The target is a Sel1 repeat family protein from the Terrabacteria group. Its modelled binding site consists mainly of loops and helices and includes several aromatic side chains. The binder is a 126-residue nanobody (VHH). All structures and binding effects described here are computed predictions, not experimental measurements.

Target sequence: MSSKYDDLIRFIPALKNDDFGKWIVDHKNDGTPEHPIQFPFVSYSACVRELEHAIYEFDKNNPDMDLHNYGEILEKNGIEWGMNSMENADVSKLDATAILALLLGAVRAERFCDGALLSFLKSGAILRWLERLQEIAGKVSKDEGNSES

Starting binder: QVQLVESGGGLVQAGGSLRLSCAASGRTVSFILQGWYRQAPGKQRELVAAITMFNPPAYGDFVKGRFTISRGNAKNTVYLQMNSLSVEDTAVYYCAAIRLGRRVPGRERMSDFDYWGQGTQVTVSS

Co-folded model of the target and the binder:
């Protein structure tokens, strides 16, 4: 049976070759009625937008993991919601639920801080989390294959 | 109920260093952004440095690598290390913050801040 994590793990090859996104900045706007404020934001690549959608769809399709409470899940694993703690988390001891909480927490951060998701992508954190998820899924698959005799 | 309190200002000779601190009362309030602004007499208040929960620190163009913003061990405490000070750095320095739950654009504006400190004077003599 295929892993339910395959919908996320499949992004690993594309993310290794992706530029993720770029800042869009308009220097001419000053907040007057004639020149309304255009706050800087990140224009994300198609790959990243698809990954973001897939993470939200995973959450919707797996309510038993209770990923809406990603902050609580992170806290139970000694991780604070924020760039420094999350990017430096030692993934080797994290289970799939903790990895999913990291992924959802990073995607949700963009709603509060423009460019937060780009920071996680450029740091390599998103890729490391997905690779850990792949290890978890592959270990189960490998163990099943080794039992053949 | 949240109050920001700056410290570490004072008189320093050109070329010298100062370290500013900002602490917040009401530790039950989390900030998504904390920063430093300055205002010299007759000039507009301008960004010195800002740090968010997710982005690398941002600095005003005039900083040119001389200043560093950092978080302290205590929650809601930030520092501004100022090196290679010049007379042009003479100003009142203000700590500012945005409460968690507010959106932070990639470029902060003075109107976006929920809290301001009373300021600390930095005077650089030649």

Residues are numbered sequentially along each chain, without an antibody numbering scheme. At the start, the binder's CDR1 meets target Phe112, CDR2 lies against the target stretches Trp81 to Met83 and Ala109 to Phe120, and CDR3 reaches target Ile37, Phe39, Trp81 and Phe112 to Asp114.

## Arg102 to Gly

The first candidate changes Arg102 to Gly in CDR3, where the arginine only grazes target Phe112. The mutation is predicted to make the binder bind far worse, and it is not kept. No reliable pose emerges. So marginal a contact does not explain the loss, though glycine may leave the loop too flexible.

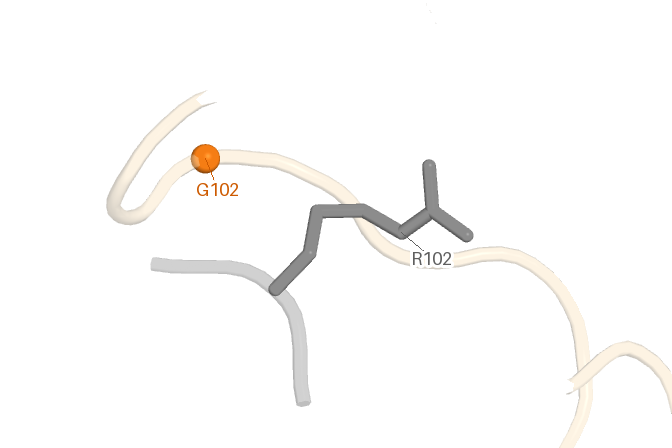
Arg102 to Gly laid onto the earlier pose, with the old side chain gray, the new residue orange and no target residue (blue in close-ups) near enough to draw. These views use one predicted model apiece and draw its polar contacts as dashes; some don't hold up in repeat predictions, and the text doesn't count them.

## Arg103 to Lys

Consider Arg103 to Lys, at a CDR3 position that forms a salt bridge with target Asp114. Relative to the best design so far, predicted affinity is about the same, and arginine stays. Lysine keeps the bridge, rests against target Phe112 and hydrogen-bonds to the backbone of target Arg111. Either positive side chain appears to serve.

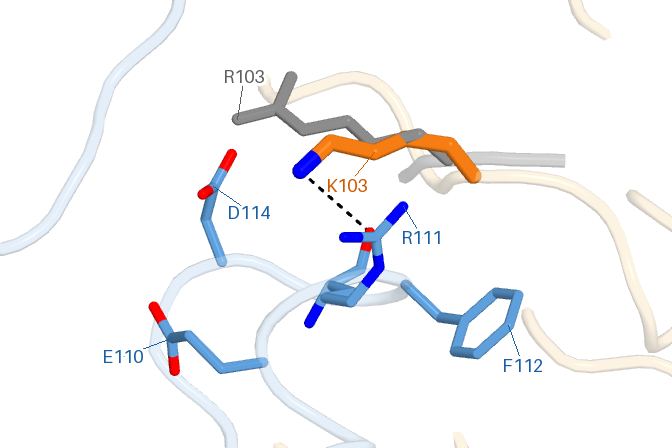
Arg103 to Lys, with target Glu110, Arg111, Phe112 and Asp114.

## Asn55 to Tyr

Asn55 in CDR2 hydrogen-bonds to target Ser119. Once it is changed to Tyr, the binder is expected to bind more loosely, so the candidate is set aside. Its placement on the target is uncertain. A bulky ring may fit poorly where a small amide made a polar contact.

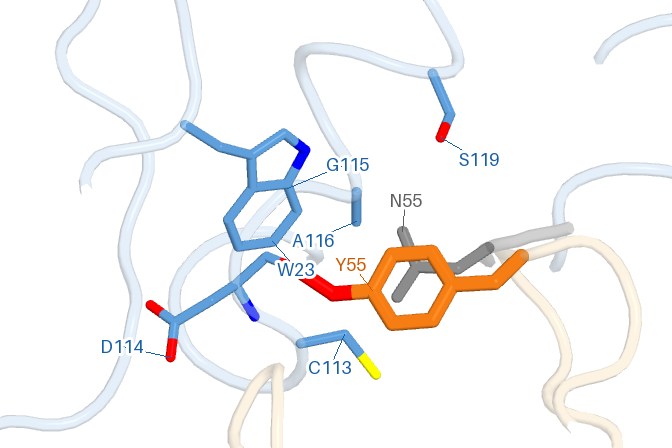
Asn55 to Tyr, with target Trp23, Cys113 to Ala116, and Ser119.

## Phe54 to Asn

Phe54 in CDR2 sits in a pocket formed by target Trp81, Gly82, Ala109, Cys113, Ala116 and Phe120. Swapped into the best design so far, Phe54 to Asn severely impairs predicted binding and is dropped. The complex cannot be modelled with confidence. A small polar amide probably cannot replace the ring in these largely nonpolar surroundings.

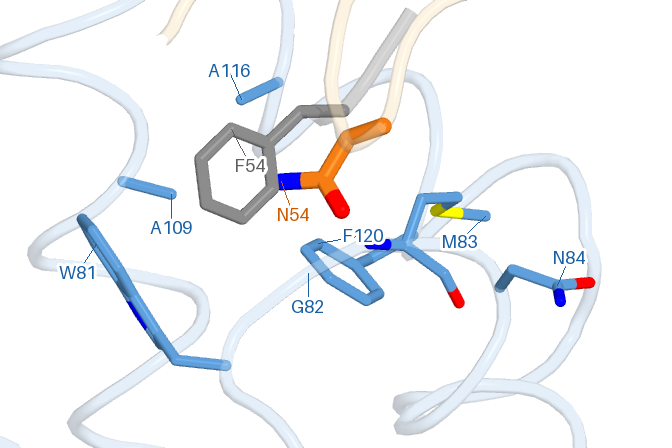
Phe54 to Asn laid onto the earlier pose, with target residues including Trp81, Met83, Ala109 and Phe120.

## Phe54 to Leu

Phe54 to Leu puts an aliphatic side chain at the same pocket-facing position. Compared with the best design so far, this candidate shows a large loss of predicted affinity, and phenylalanine stays. Again there is no dependable pose. The two substitutions suggest that hydrophobicity alone is insufficient and that the pocket needs the size or flat shape of the ring.

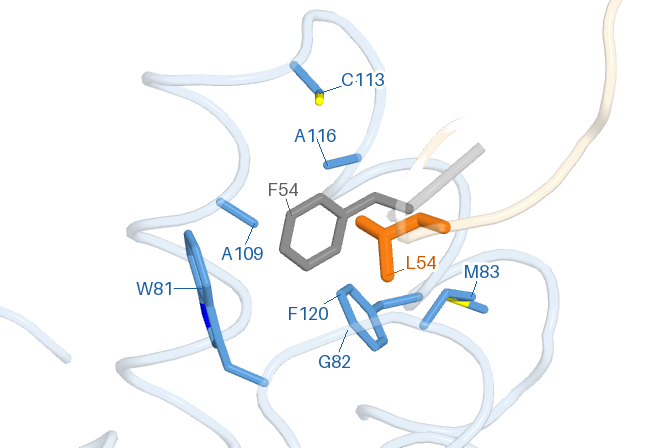
Phe54 to Leu laid onto the earlier pose, with target residues including Trp81, Cys113, Ala116 and Phe120.

## Met53 to Leu

Met53 in CDR2 lies against target Trp81 and shares a backbone hydrogen bond with target Met83. Met53 to Leu is predicted to make the binder bind better, and it is carried forward. The backbone bond persists, but this residue's Trp81 contact is lost, as is the bond from binder Asn55 to target Ser119. The contacts do not explain the gain; the less flexible leucine may cost less to hold in place.

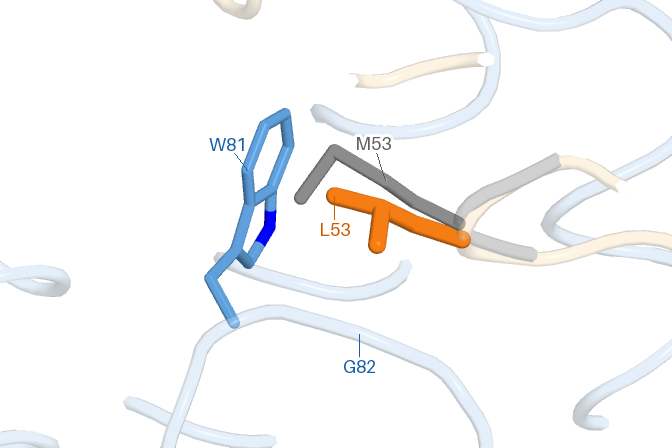
Met53 to Leu, with target Trp81 and Gly82.

## Glu108 to Leu

Consider Glu108 to Leu in CDR3, where the glutamate has no lasting contact with the target. Predicted affinity rises relative to the best design so far, and the mutation joins Leu53. Leu108 rests on target Phe39 and forms a backbone hydrogen bond with target Ile37. A nonpolar side chain probably suits the aromatic surface better than a carboxylate, letting the backbones pair.

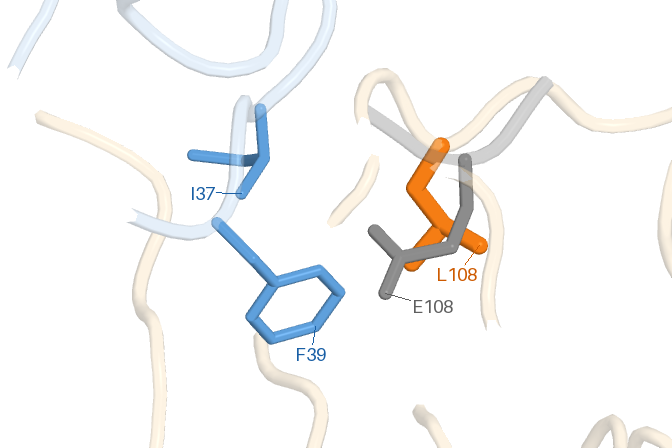
Glu108 to Leu, with the old binder laid onto the new pose beside target Ile37 and Phe39.

## Arg109 to Gly

Arg109 in CDR3 now leans on target Pro36. With Arg109 to Gly in place, the binder is expected to bind much as before, and the mutation is not retained. Glycine makes no persistent target contact, which suggests that the arginine's packing contributes little.

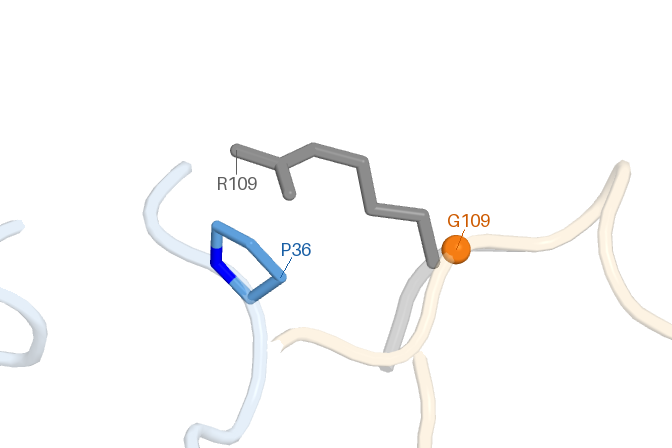
Arg109 to Gly, with target Pro36.

## Leu100 to Arg

Leu100 in CDR3 contacts target Trp81. Introduced into the best design so far, Leu100 to Arg leaves computed binding essentially unaltered, so leucine stays. Arginine also lies against Trp81, while binder Ile32 loses its contact with target Phe112. The arginine's long side chain may stand in for leucine against the ring.

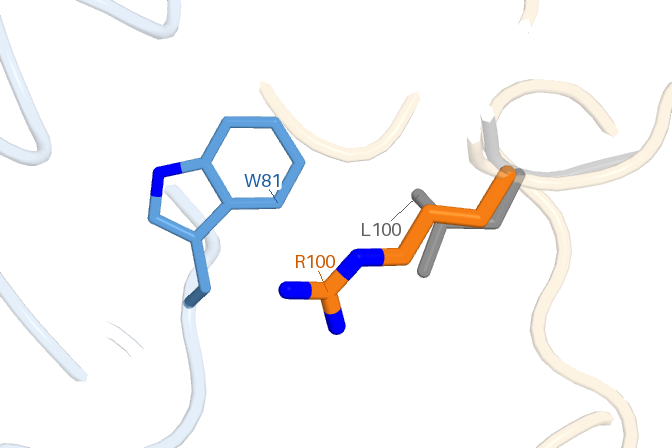
Leu100 to Arg, with target Trp81.

## Pro56 to Ile

Pro56 in CDR2 only brushes target Ser119. In comparison to the best design so far, the binder carrying Pro56 to Ile shows a gain in predicted affinity, and the mutation is kept alongside Leu53 and Leu108. Ile56 packs against target Trp23, Phe39 and Gly115. Binder Ile32 and Leu53 gain contact with target Trp81, and Leu53 with target Gly82, although binder Asn55 loses a hydrogen bond to the backbone of target Asp114. Isoleucine likely covers an aromatic patch that proline does not reach, and removing the proline ring may let the loop settle.

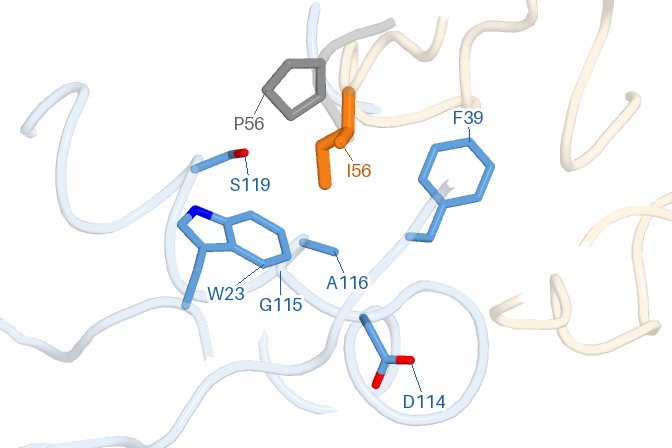
Pro56 to Ile, with target Trp23, Phe39, Asp114, Gly115, Ala116 and Ser119.

## Leu33 to Met

Leu33 in CDR1 sits against target Phe39. Leu33 to Met makes the binder bind worse in the prediction and is discarded. Methionine still reaches Phe39, but binder Ile56 loses contact with that ring, and binder Ile32 with target Cys113. Leucine's branched shape may support the packing of nearby residues.

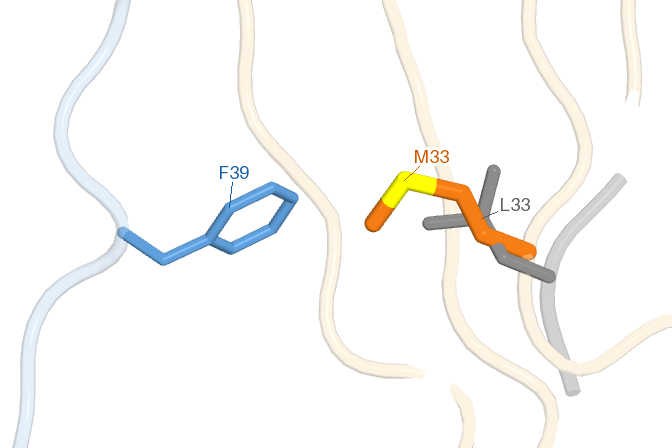
Leu33 to Met, with target Phe39.

## Asn55 to Gly

In the best design so far, Asn55 of CDR2 touches target Met83 and hydrogen-bonds to target Asn84. Once Asn55 to Gly is introduced, the binder is predicted to bind more loosely, and asparagine is retained. Glycine holds no stable contact with the target. Together with the tyrosine result, this suggests that a compact polar side chain suits the position.

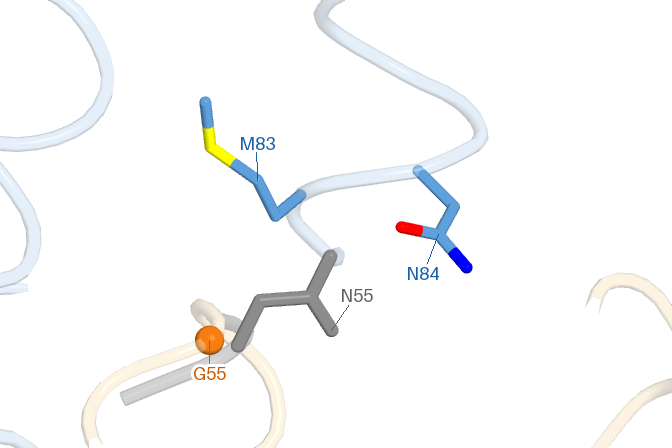
Asn55 to Gly, with target Met83 and Asn84.

## Pro105 to Trp

Pro105 in CDR3 now makes only glancing contact with target Phe39. Placed in the best design so far, Pro105 to Trp impairs modelled binding and is not adopted. Tryptophan merely skims target Arg111, Phe112 and Asp114. Binder Ile56 comes away from target Phe39, and binder Arg103 loses its hydrogen bond to the backbone of target Arg111. Proline may maintain a loop shape that the large indole disturbs.

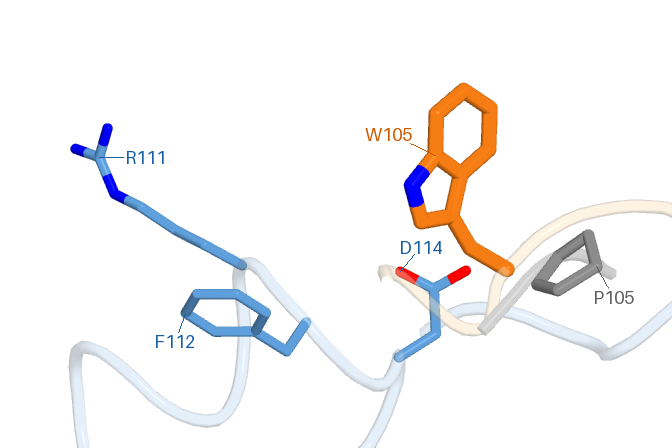
Pro105 to Trp, with target Arg111, Phe112 and Asp114.

## Leu53 to Met

Leu53 to Met restores the starting residue at a CDR2 position that now contacts target Trp81 and Gly82 and pairs with the backbone of target Met83. Against the best design so far, the candidate shows a loss of predicted affinity, so leucine remains. Methionine keeps the Trp81 contact and the backbone bond but loses Gly82, and binder Ile32 parts from target Trp81 and Cys113. Leucine is favored in both backgrounds, possibly because its more rigid shape steadies this part of the interface.

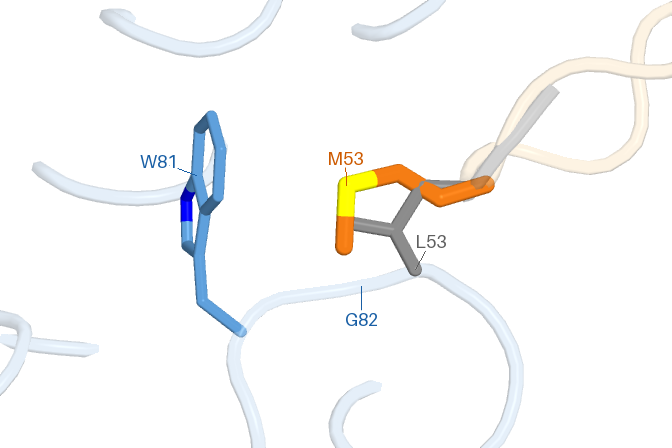
Leu53 to Met, with target Trp81 and Gly82.

## Leu33 to Asp

Leu33 to Asp replaces the CDR1 side chain that rests on target Phe39. The mutation is predicted to make the binder bind far worse, and it is rejected. No trustworthy pose is obtained. Burying a short, charged group against an aromatic ring is probably costly, consistent with the milder loss for nonpolar methionine.

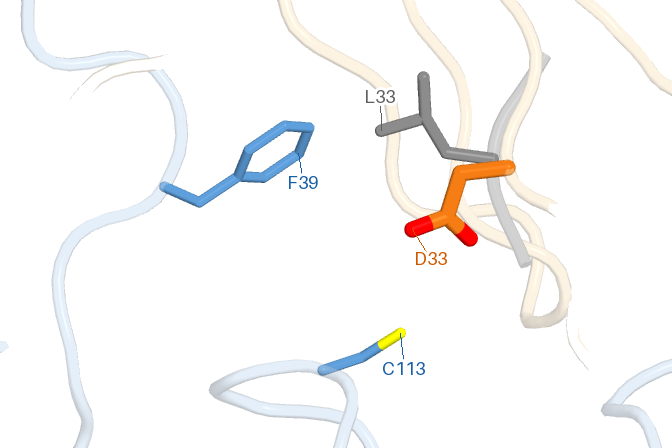
Leu33 to Asp laid onto the earlier pose, with target Phe39 and Cys113.

## The best design and what the predictions favor

The best design overall combines Met53 to Leu, Pro56 to Ile and Glu108 to Leu. It is predicted to bind far better than the start, with a confidently modelled interface.

Final binder: QVQLVESGGGLVQAGGSLRLSCAASGRTVSFILQGWYRQAPGKQRELVAAITLFNIPAYGDFVKGRFTISRGNAKNTVYLQMNSLSVEDTAVYYCAAIRLGRRVPGRLRMSDFDYWGQGTQVTVSS

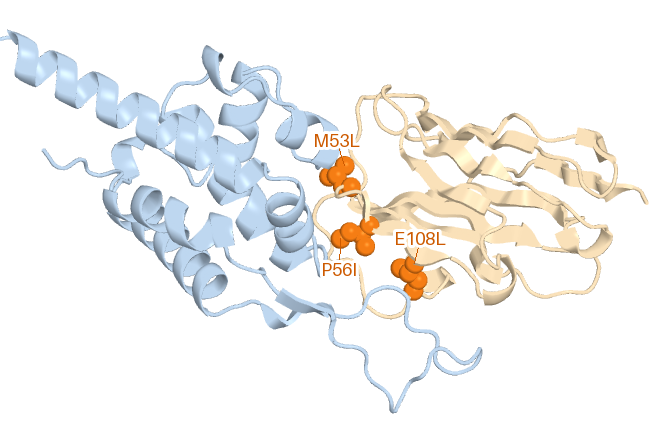
The whole final complex, with the target pale blue, the binder pale orange and side chains that differ from the start as orange spheres.

The predictions favor well-fitted nonpolar side chains against this target's aromatic residues. Binder Phe54 fills the pocket lined by target Trp81 and Phe120, with leucine preferred to methionine beside it at position 53. Target Phe39 is covered by the branched side chains of binder Leu33, Ile56 and Leu108, and Ile56 also reaches target Trp23.

Polar contacts accompany this packing. Backbone hydrogen bonds join binder Leu53 to target Met83, binder Val104 to target Phe112, and binder Gly106 to target Gln38 and Phe39. Asparagine is the best residue tried at binder position 55, and either arginine or lysine at 103 pairs with target Asp114. The binder also tolerates arginine at 100 and glycine at 109.

The predictions argue most strongly against replacing the binder's ring at position 54 with a smaller side chain, placing aspartate at 33 or putting glycine at 102. They also disfavor methionine at 33, tyrosine or glycine at 55, and tryptophan at 105. Binder Arg102 and Pro105 suggest that a loop residue with little target contact is not necessarily free to change.